# An antibody interface with ribosomal protein L7Ae-like protein

Target, ribosomal protein L7Ae-like protein from Bacillales: MSYEKVKQAKHLSIGLKQTLKAIEQNLAQEIIIAKDADKRLTSKVIQFGAEKNLIVTYVDSMKQLGKASGIEVGAAAVAILKD

Starting antibody Fv, numbered sequentially along each chain: VH: QVQLQESGPGLVKPSETLSLTCTVSGGSISGSDSDWGWIRQPPGKGLEWIGSIIIARLTFYNPSLKSRVTISVDTSKNQFSLKMNSMTAADTAVYYCARFKDVDDPYSNSLLDTAIEYWGQGTLVTVSS VL: QSALTQPPSVSGAPGQRVAISCTGSSATIGDSNNVHWYQQLPRTAPKLLIYGNSKRASGVPDRFSGSQSGTSASLVITGLQPEDEADYFCQSVDTSLNRIVFGTGTKVTVL

A model of the two together, with the target as the first chain:
């Protein structure tokens, strides 16, 4: 379900830092975090999302999240962007 | 094109506080598409990172300097600043302000995995009585 | 402090190839952290040459190349020119200390 939502998204920001930037710029609609990512890396995404009252959704695999995002590497986080 | 200019005193007495300002032109400091920071270089020696501002709000400092360093932003003046307390002769160096460039690597293990895209000209700060 | 080690100097005649090593650790280059390279001409600010291990910055000639393997990185200059005489620094991150670190620096001399 959550990987399919990523595949279907028209606009994504892919990666930890790009997700943080999207949240700060008020461009993000939803945040997806991989559970197997290092929590030291993802804790800032969770903090930024909470400050903006965004829904944060967890998936089980960085590898599958990267694949769903259309990249050849894993992704610790992605943002689904507003239209 | 983004340009960076350091300003501040060139001479500081021991135990006093250094204050430097970096004025940014040709771009906005308030955008989240670039990171900013300070690096220093003692005369004839290597480079040492002082600290960075990420996404115009998250600050990270070199642990060896953390207790005496503050980096801040003034968006109304398009400037960021360095304050370093308790200066000693060992702090004599050229101080550079900098704009960092994202590597765009989702596998990176750090928010600090960035390159320094633009450097200021540098300003020599001498700590002497 | 000194997390990245470089040879103090290398030299070559014009047209030759020189290589500069940047030796890190499992906490720096070996922790999937990128390596960036800077050229510093005498009495000037450093200038970005290579970022993301191997990408050339704008305006940098293709005779400069970078690579990374394991815990080390390398900057290679082919077709060495007199204007390449400068100091060269690598830069990465020390993940264990959460800080940006620079190499010890290498002076390139053109003979």
């Amino acid at each position: 379900m959550s990987y399919e939502k990523v595949k279907q998204a028209k606009h994504l920001s892919i990666g930890l830092k790009q997700t943080l930037k999207a949240i700060e710029q008020n461009l993000a609609q939803e945040i997806i975090i991989a559970k197997d990512a290092d929590k030291r890396l993802t804790s800032k995404v969770i903090q930024f999302g909470a400050e903006k009252n965004l829904i944060v959704t967890y998936v089980d695999s960085m590898k599958q999240l990267g694949k769903a995002s259309g990249i050849e590497v894993g992704a610790a986080a992605v943002a689904i962007l507003k239209d | 094109q983004v340009q960076l200019q350091e300003s501040g005193p060139g001479l500081v007495k021991p135990s006093e506080t250094l204050s430097l300002t970096c004025t940014v032109s040709g771009g906005s400091i308030s955008g989240s598409d670039s990171d900013w920071g300070w690096i220093r270089q003692p005369p004839g020696k290597g480079l040492e990172w002082i600290g960075s501002i990420i996404i115009a709000r998250l600050t990270f400092y070199n642990p060896s300097l953390k207790s005496r360093v503050t980096i801040s932003v003034d968006t109304s003046k398009n400037q960021f600043s360095l304050k370093m307390n308790s200066m000693t002769a060992a702090d004599t160096a050229v101080y550079y302000c900098a704009r960092f460039k994202d590597v765009d690597d989702p596998y990176s293990n750090s928010l600090l995995d960035t390159a320094i895209e633009y450097w200021g000209q540098g300003t020599l700060v001498t700590v002497s009585s | 402090q000194s997390a990245l080690t470089q040879p103090p100097s290398v030299s070559g005649a014009p047209g030759q190839r020189v290589a500069i090593s940047c030796t890190g650790s499992s906490a720096t280059i070996g922790d999937s952290n990128n390596v960036h390279w800077y050229q510093q001409l005498p009495r000037t600010a450093p200038k970005l040459l290579i970022y993301g291990n191997s990408k050339r910055a704008s305006g940098v000639p293709d005779r400069f190349s970078g690579s990374q393997s394991g815990t080390s990185a390398s900057l290679v200059i082919t077709g060495l020119q007199p204007e390449d005489e400068a100091d060269y620094f690598c830069q990465s991150v020390d993940t264990s200390l959460n800080r940006i670190v620079f190499g010890t620096g290498t002076k390139v001399t053109v003979l």

All structures and binding outcomes described here are computed, not measured.

## The heavy-chain loops and the target's helices

Mutating VH aspartate 35 to asparagine gives a variant predicted to bind much worse than the starting design. In CDR-H1, Asp35 forms a salt bridge with target Lys17, and with asparagine the model finds no reliable binding arrangement. The side chains are nearly the same size, so the lost negative charge is the likely cause.

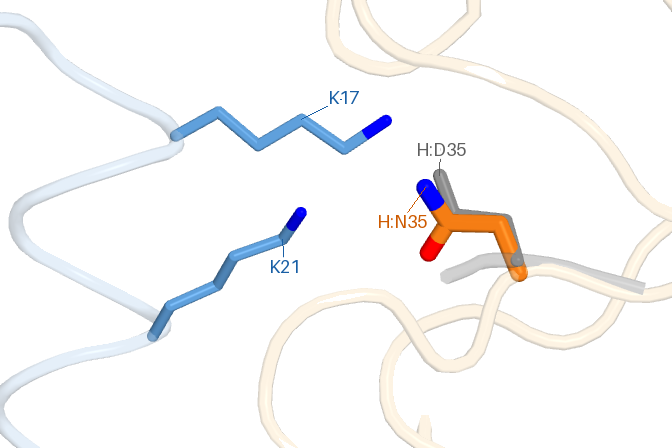
VH aspartate 35 to asparagine, laid onto the earlier pose near target Lys17 and Lys21, with the old side chain gray, the new one orange and target residues blue. Throughout, dashed lines are the polar contacts of just the one model drawn; the description keeps to bonds found in a majority of the models.

In CDR-H2, VH arginine 57 to tyrosine is predicted to bind about as well as the incumbent, the best design so far. Arginine forms salt bridges with target Glu24 and Glu51 and rests against Phe48. Tyrosine keeps the Phe48 contact and hydrogen-bonds to Glu51, while neighboring contacts rearrange. A neutral hydrogen-bond donor apparently can stand in for the charge, but the starting design stays.

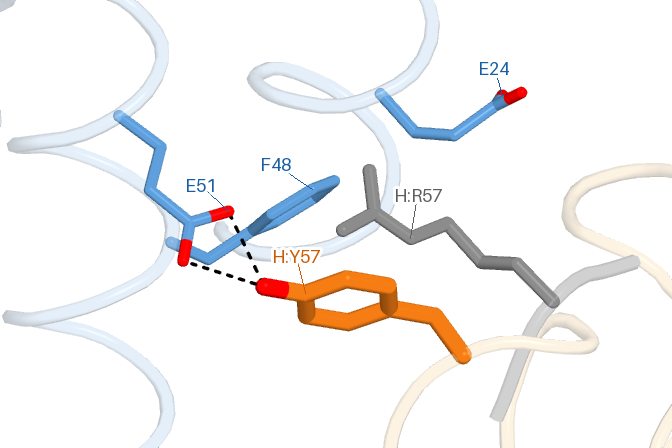
VH arginine 57 to tyrosine, with target Glu24, Phe48 and Glu51.

VH isoleucine 55 to alanine, in the same loop, is computed to be unfavorable. Isoleucine lies against target Lys21 and Glu24, whose side chains offer nonpolar surface beneath their charged tips. Alanine is probably too short to cover it, and the variant's placement becomes uncertain.

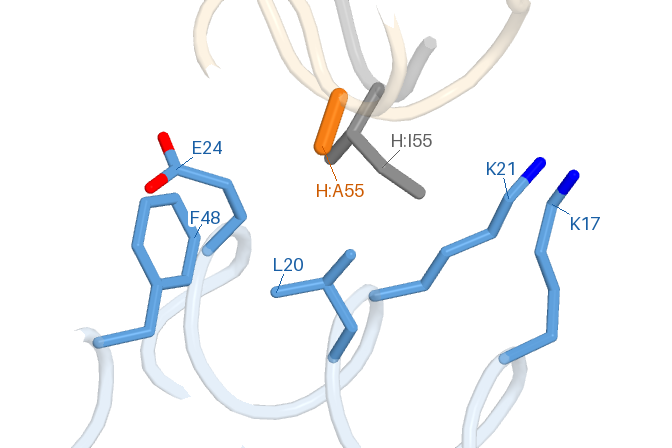
VH isoleucine 55 to alanine, with target Lys17, Leu20, Lys21, Glu24 and Phe48.

With VH aspartate 102 to tyrosine, the antibody is far less likely to bind, by the model. This CDR-H3 aspartate presses against target Lys17 and forms salt bridges with both Lys17 and Lys21. The variant yields no dependable complex, plausibly because tyrosine removes the countercharge and adds bulk at once.

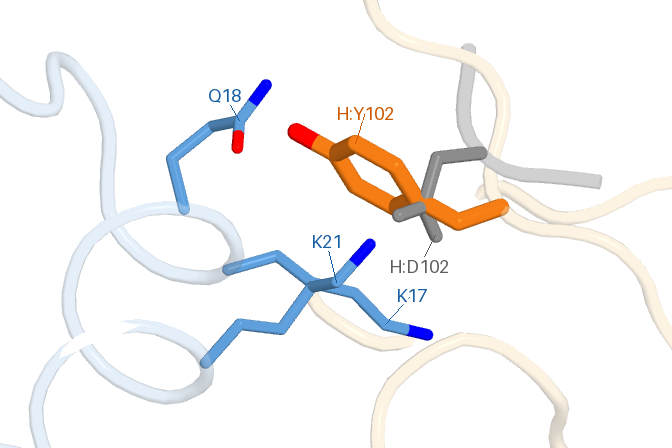
VH aspartate 102 to tyrosine, with target Lys17, Gln18 and Lys21.

The variant carrying VH leucine 58 to tyrosine is predicted to bind worse. From CDR-H2, leucine makes a hydrophobic contact with target Phe48. Although aromatic rings often pair well, the model cannot place this variant with confidence, suggesting that a larger, more polar side chain fits poorly.

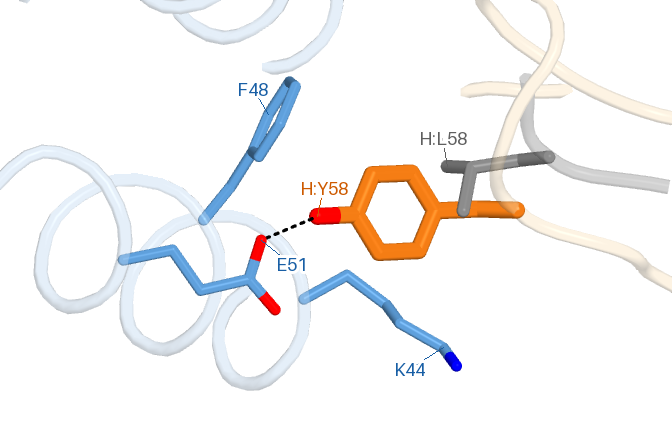
VH leucine 58 to tyrosine, with target Lys44, Phe48 and Glu51.

Changing VH serine 32 to leucine is computed to be favorable, and the variant becomes the incumbent. In CDR-H1, serine touches and hydrogen-bonds to target Gln25. Leucine gives up that side-chain bond but lies across both Glu24 and Gln25. Elsewhere, VH Leu58 reaches target Lys44, VH Leu111 reaches Leu41 and VL Thr95 gains a backbone hydrogen bond with Arg40, while VH Ile55 leaves Glu24. Broader packing seems to outweigh an exposed hydrogen bond that water can replace.

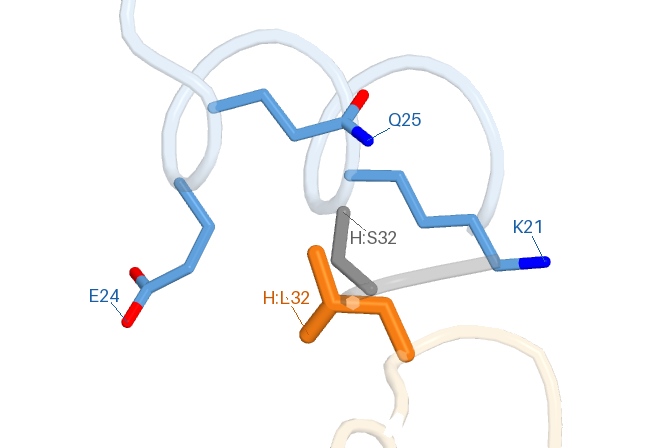
VH serine 32 to leucine, with target Lys21, Glu24 and Gln25.

VH isoleucine 54 to glutamate is predicted to bind much worse. This CDR-H2 isoleucine only grazes target Lys17. An acid near a lysine might seem attractive, yet no convincing complex emerges. So light a contact does not explain the loss, though glutamate may be poorly solvated here or repelled by the antibody's aspartates around Lys17.

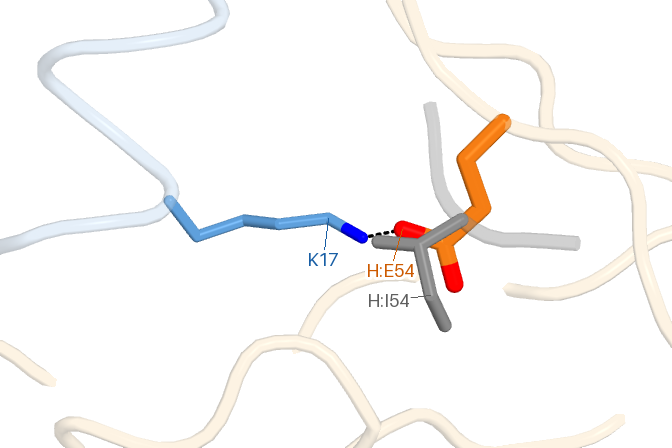
VH isoleucine 54 to glutamate, with target Lys17.

VH arginine 57 to isoleucine makes binding less likely, by the model. Isoleucine touches target Glu24 and Phe48 but cannot replace the salt bridges to Glu24 and Glu51. VH Ile55 also loses target Lys17 and VH Leu111 loses Leu41, although VH Phe60 gains Lys44. Since tyrosine is tolerated, the position appears to need a long side chain with a polar tip that reaches Glu51.

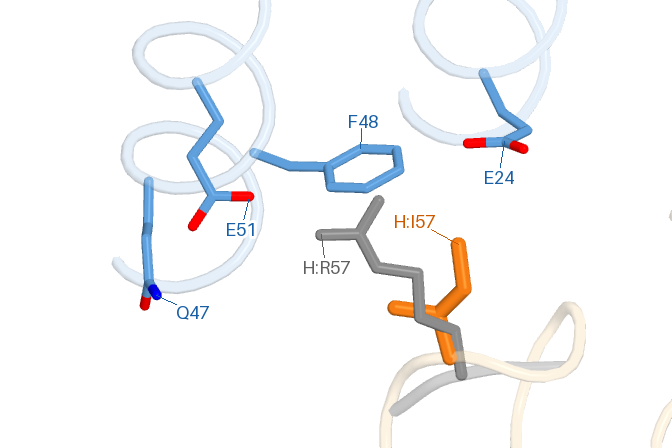
VH arginine 57 to isoleucine, with target Glu24, Gln47, Phe48 and Glu51.

## The margins of the contact surface

In CDR-H1, VH serine 34 to tyrosine is predicted to bind better and is carried forward alongside VH Leu32. Neither serine nor tyrosine makes a lasting contact with the target, and the only gain is that VH Arg57 settles against target Glu24. The contacts leave the improvement largely unexplained, and any effect through loop shape is conjecture.

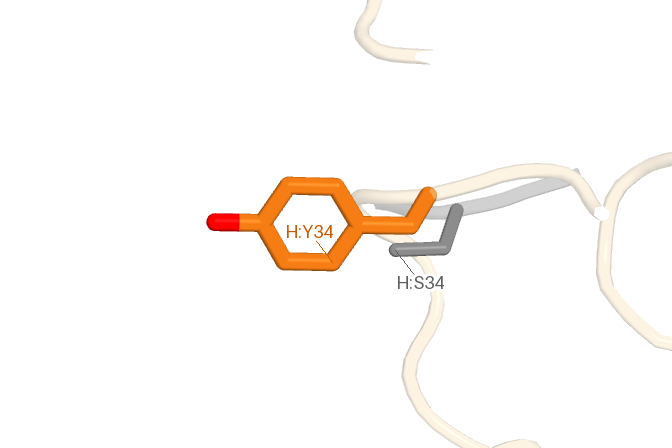
VH serine 34 to tyrosine, with no target residue close enough to be drawn.

VH threonine 114 to tryptophan, in CDR-H3, is computed to be strongly unfavorable. Threonine merely brushes target Lys17, whereas tryptophan presses against it. New hydrogen bonds join VH Asp102 to target Gln18 and VH Asp113 to Lys17. However, VH Asp35 switches its salt bridge from Lys17 to Lys21, and VH Arg57 loses Glu24. The large ring probably disturbs charge pairs worth more than the contacts it adds.

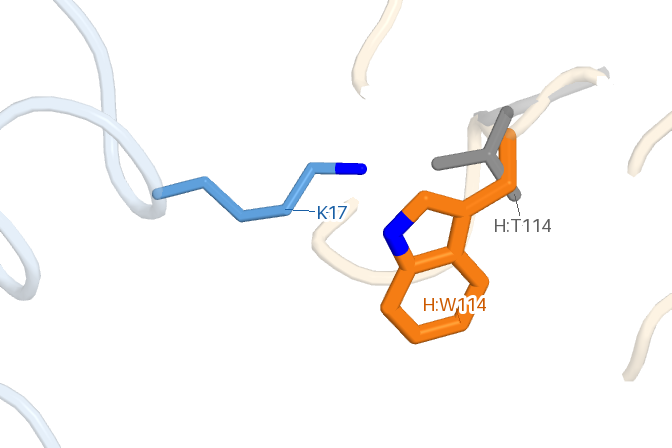
VH threonine 114 to tryptophan, with target Lys17.

VL asparagine 98 to leucine raises the likelihood of binding, by the model, and joins the earlier retained mutations in a new incumbent. In CDR-L3, asparagine hardly meets target Arg40 and Leu41, while leucine sits against both. VH Asn109 also gains contact with target Ala75. A nonpolar side chain plausibly suits the surface formed by Leu41 and the aliphatic stem of Arg40.

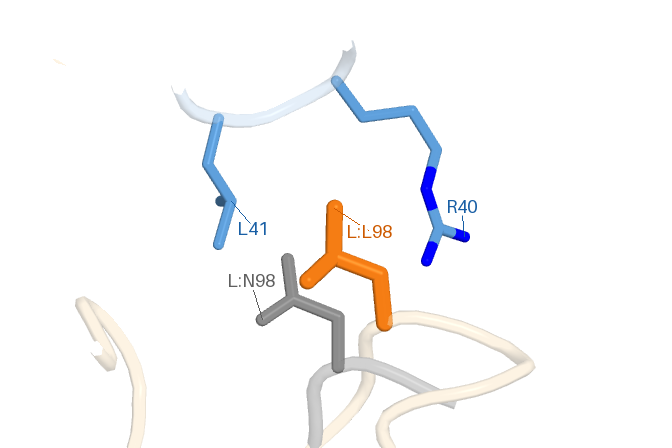
VL asparagine 98 to leucine, with target Arg40 and Leu41.

## The heavy-chain loops around target Lys17, Lys21 and Phe48

For VH isoleucine 55 to valine, predicted binding is essentially unchanged, so isoleucine stays. In the incumbent it lies against target Lys17 and Leu20, whereas valine contacts Phe48. Taken with the alanine variant, this suggests that branched hydrophobic bulk matters more than the exact partner.

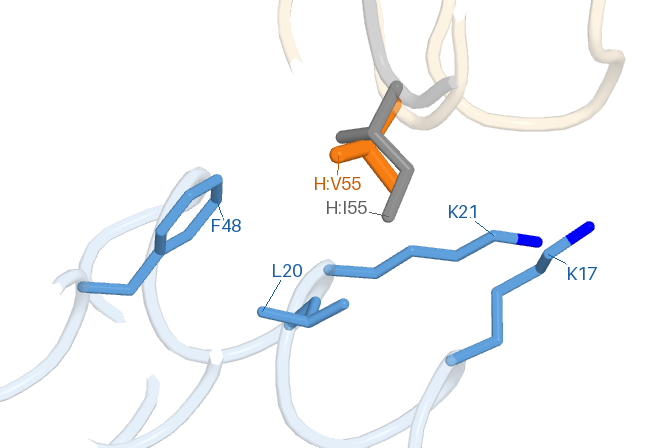
VH isoleucine 55 to valine, with target Lys17, Leu20, Lys21 and Phe48.

VH isoleucine 116 to valine is computed to be neutral and is not kept. Neither side chain at this CDR-H3 position engages the target consistently. VH Ile55 picks up target Lys21 and Glu24, without evident benefit.

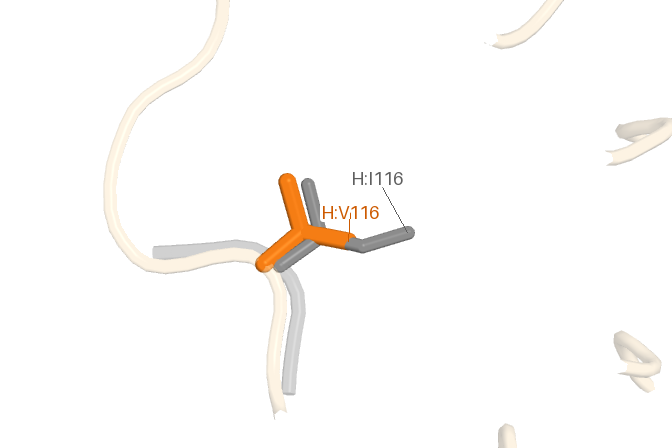
VH isoleucine 116 to valine, with no target residue close enough to be drawn.

With VH proline 106 to alanine, binding is about as likely as before, by the model, and the incumbent stands. This CDR-H3 proline skims target Ile14 and Gln18, while alanine makes a backbone hydrogen bond with Gln18. VH Ile55 gains target Lys21 and Phe48, and VH Tyr107 gains Val73. Greater loop flexibility may offset these additions.

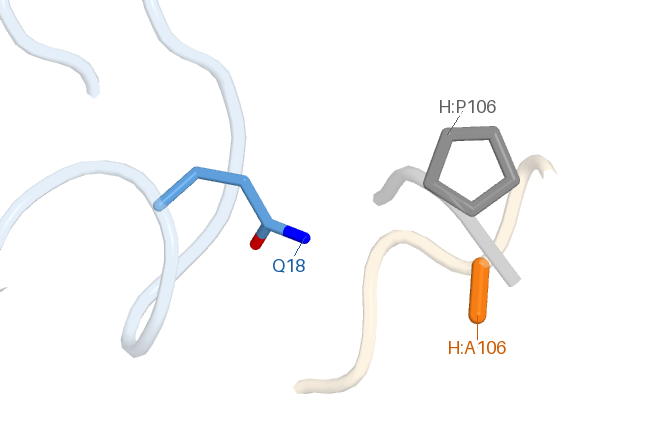
VH proline 106 to alanine, with target Gln18.

VH leucine 58 to arginine is predicted to bind far worse. The incumbent's leucine nestles against target Lys44 and Phe48, and the variant has no trustworthy docked arrangement. A positive charge beside Lys44 may add to the penalty for size and polarity that tyrosine also suggests.

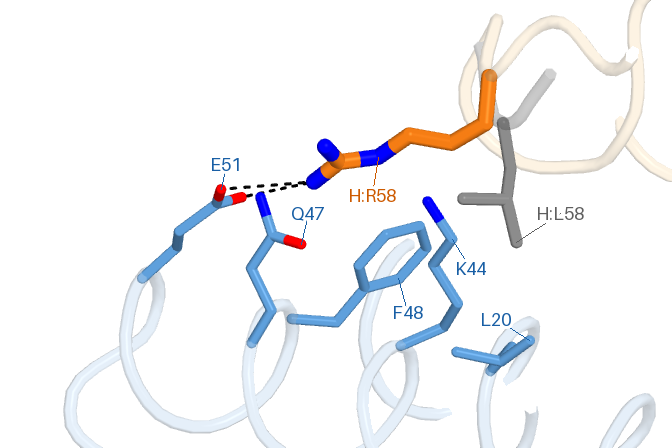
VH leucine 58 to arginine, with target Leu20, Lys44, Gln47, Phe48 and Glu51.

In CDR-H1, VH aspartate 33 to asparagine leaves predicted binding about level and is not adopted. Both side chains only glance off target Lys21, which VH Ile55 now also contacts. Unlike VH Asp35, this aspartate forms no salt bridge, which probably makes its charge dispensable.

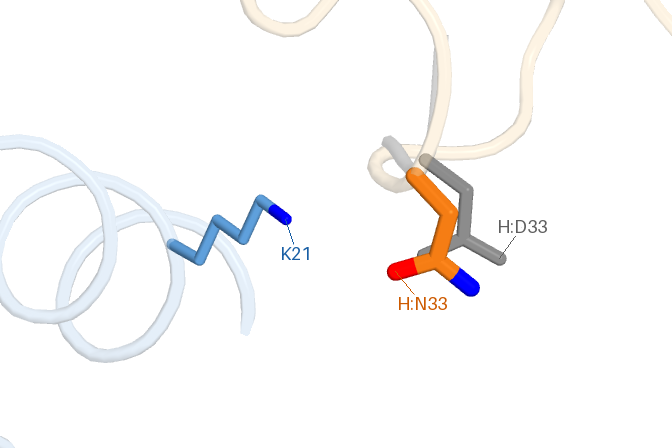
VH aspartate 33 to asparagine, with target Lys21.

Mutating VH aspartate 35 to tyrosine is computed to be unfavorable, and aspartate is retained. The salt bridge to target Lys17 gives way to faint contact with Lys17 and Lys21. VH Leu32 loses a backbone hydrogen bond with Lys21, which VH Ile55 now touches, and VH Tyr107 trades target Ile14 and Ile71 for Val73. As with asparagine, the missing charge is the simplest explanation.

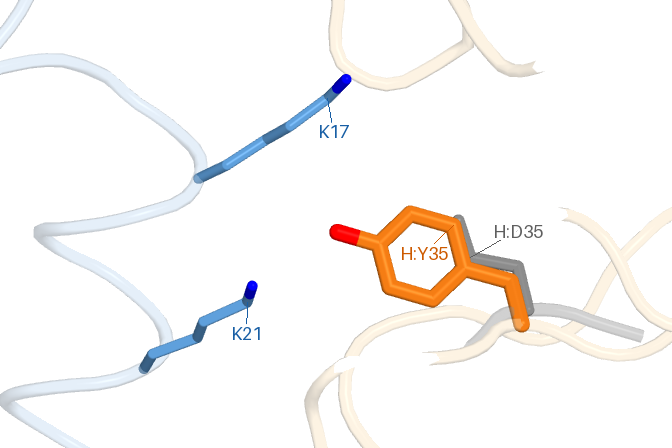
VH aspartate 35 to tyrosine, with target Lys17 and Lys21.

## The complete interface

The best design combines VH serine 32 to leucine, VH serine 34 to tyrosine and VL asparagine 98 to leucine. It is predicted to bind far better than the starting design, with moderate confidence in the modelled interface.

Final sequence: VH: QVQLQESGPGLVKPSETLSLTCTVSGGSISGLDYDWGWIRQPPGKGLEWIGSIIIARLTFYNPSLKSRVTISVDTSKNQFSLKMNSMTAADTAVYYCARFKDVDDPYSNSLLDTAIEYWGQGTLVTVSS VL: QSALTQPPSVSGAPGQRVAISCTGSSATIGDSNNVHWYQQLPRTAPKLLIYGNSKRASGVPDRFSGSQSGTSASLVITGLQPEDEADYFCQSVDTSLLRIVFGTGTKVTVL

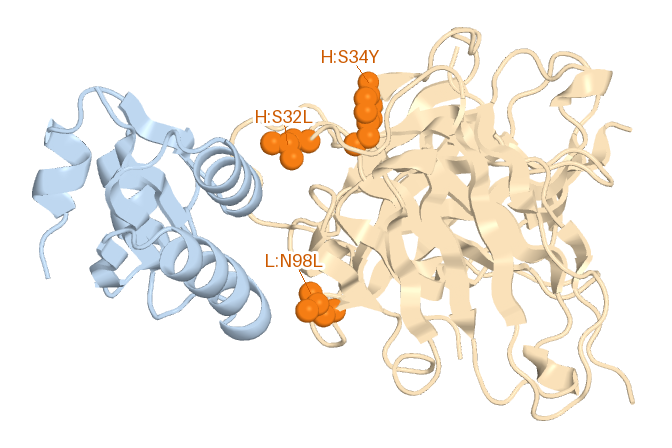
The final complex, with the target pale blue, the antibody pale orange and the side chains that differ from the start shown as orange spheres.

The predictions favor acidic side chains at VH 35 and 102, paired with target Lys17 and, for Asp102, also Lys21. At VH 57 they favor a long hydrogen-bond donor, arginine or tyrosine, that covers target Phe48 and reaches Glu51.

Around these polar contacts, they favor medium-sized aliphatic side chains: leucine at VH 32 against target Glu24 and Gln25, isoleucine or valine at VH 55, leucine at VH 58 against Lys44 and Phe48, and leucine at VL 98 against Arg40 and Leu41. Tyrosine at VH 34 is preferred for unclear reasons. Other contacts are present but untested by mutation, including VH Leu111 on target Leu16, Lys17, Leu20 and Leu41, VH Tyr107 on Ile14 and Ile71, and VH Asn109 hydrogen-bonded to the backbone of Gly74 and Ala76.

The predictions argue against removing the salt-bridging aspartates, shrinking VH 55 to alanine, making VH 57 purely aliphatic or placing a large polar residue at VH 58. They also disfavor glutamate at VH 54 and tryptophan at VH 114, where the existing side chains scarcely meet target Lys17 yet leave little apparent room for such changes.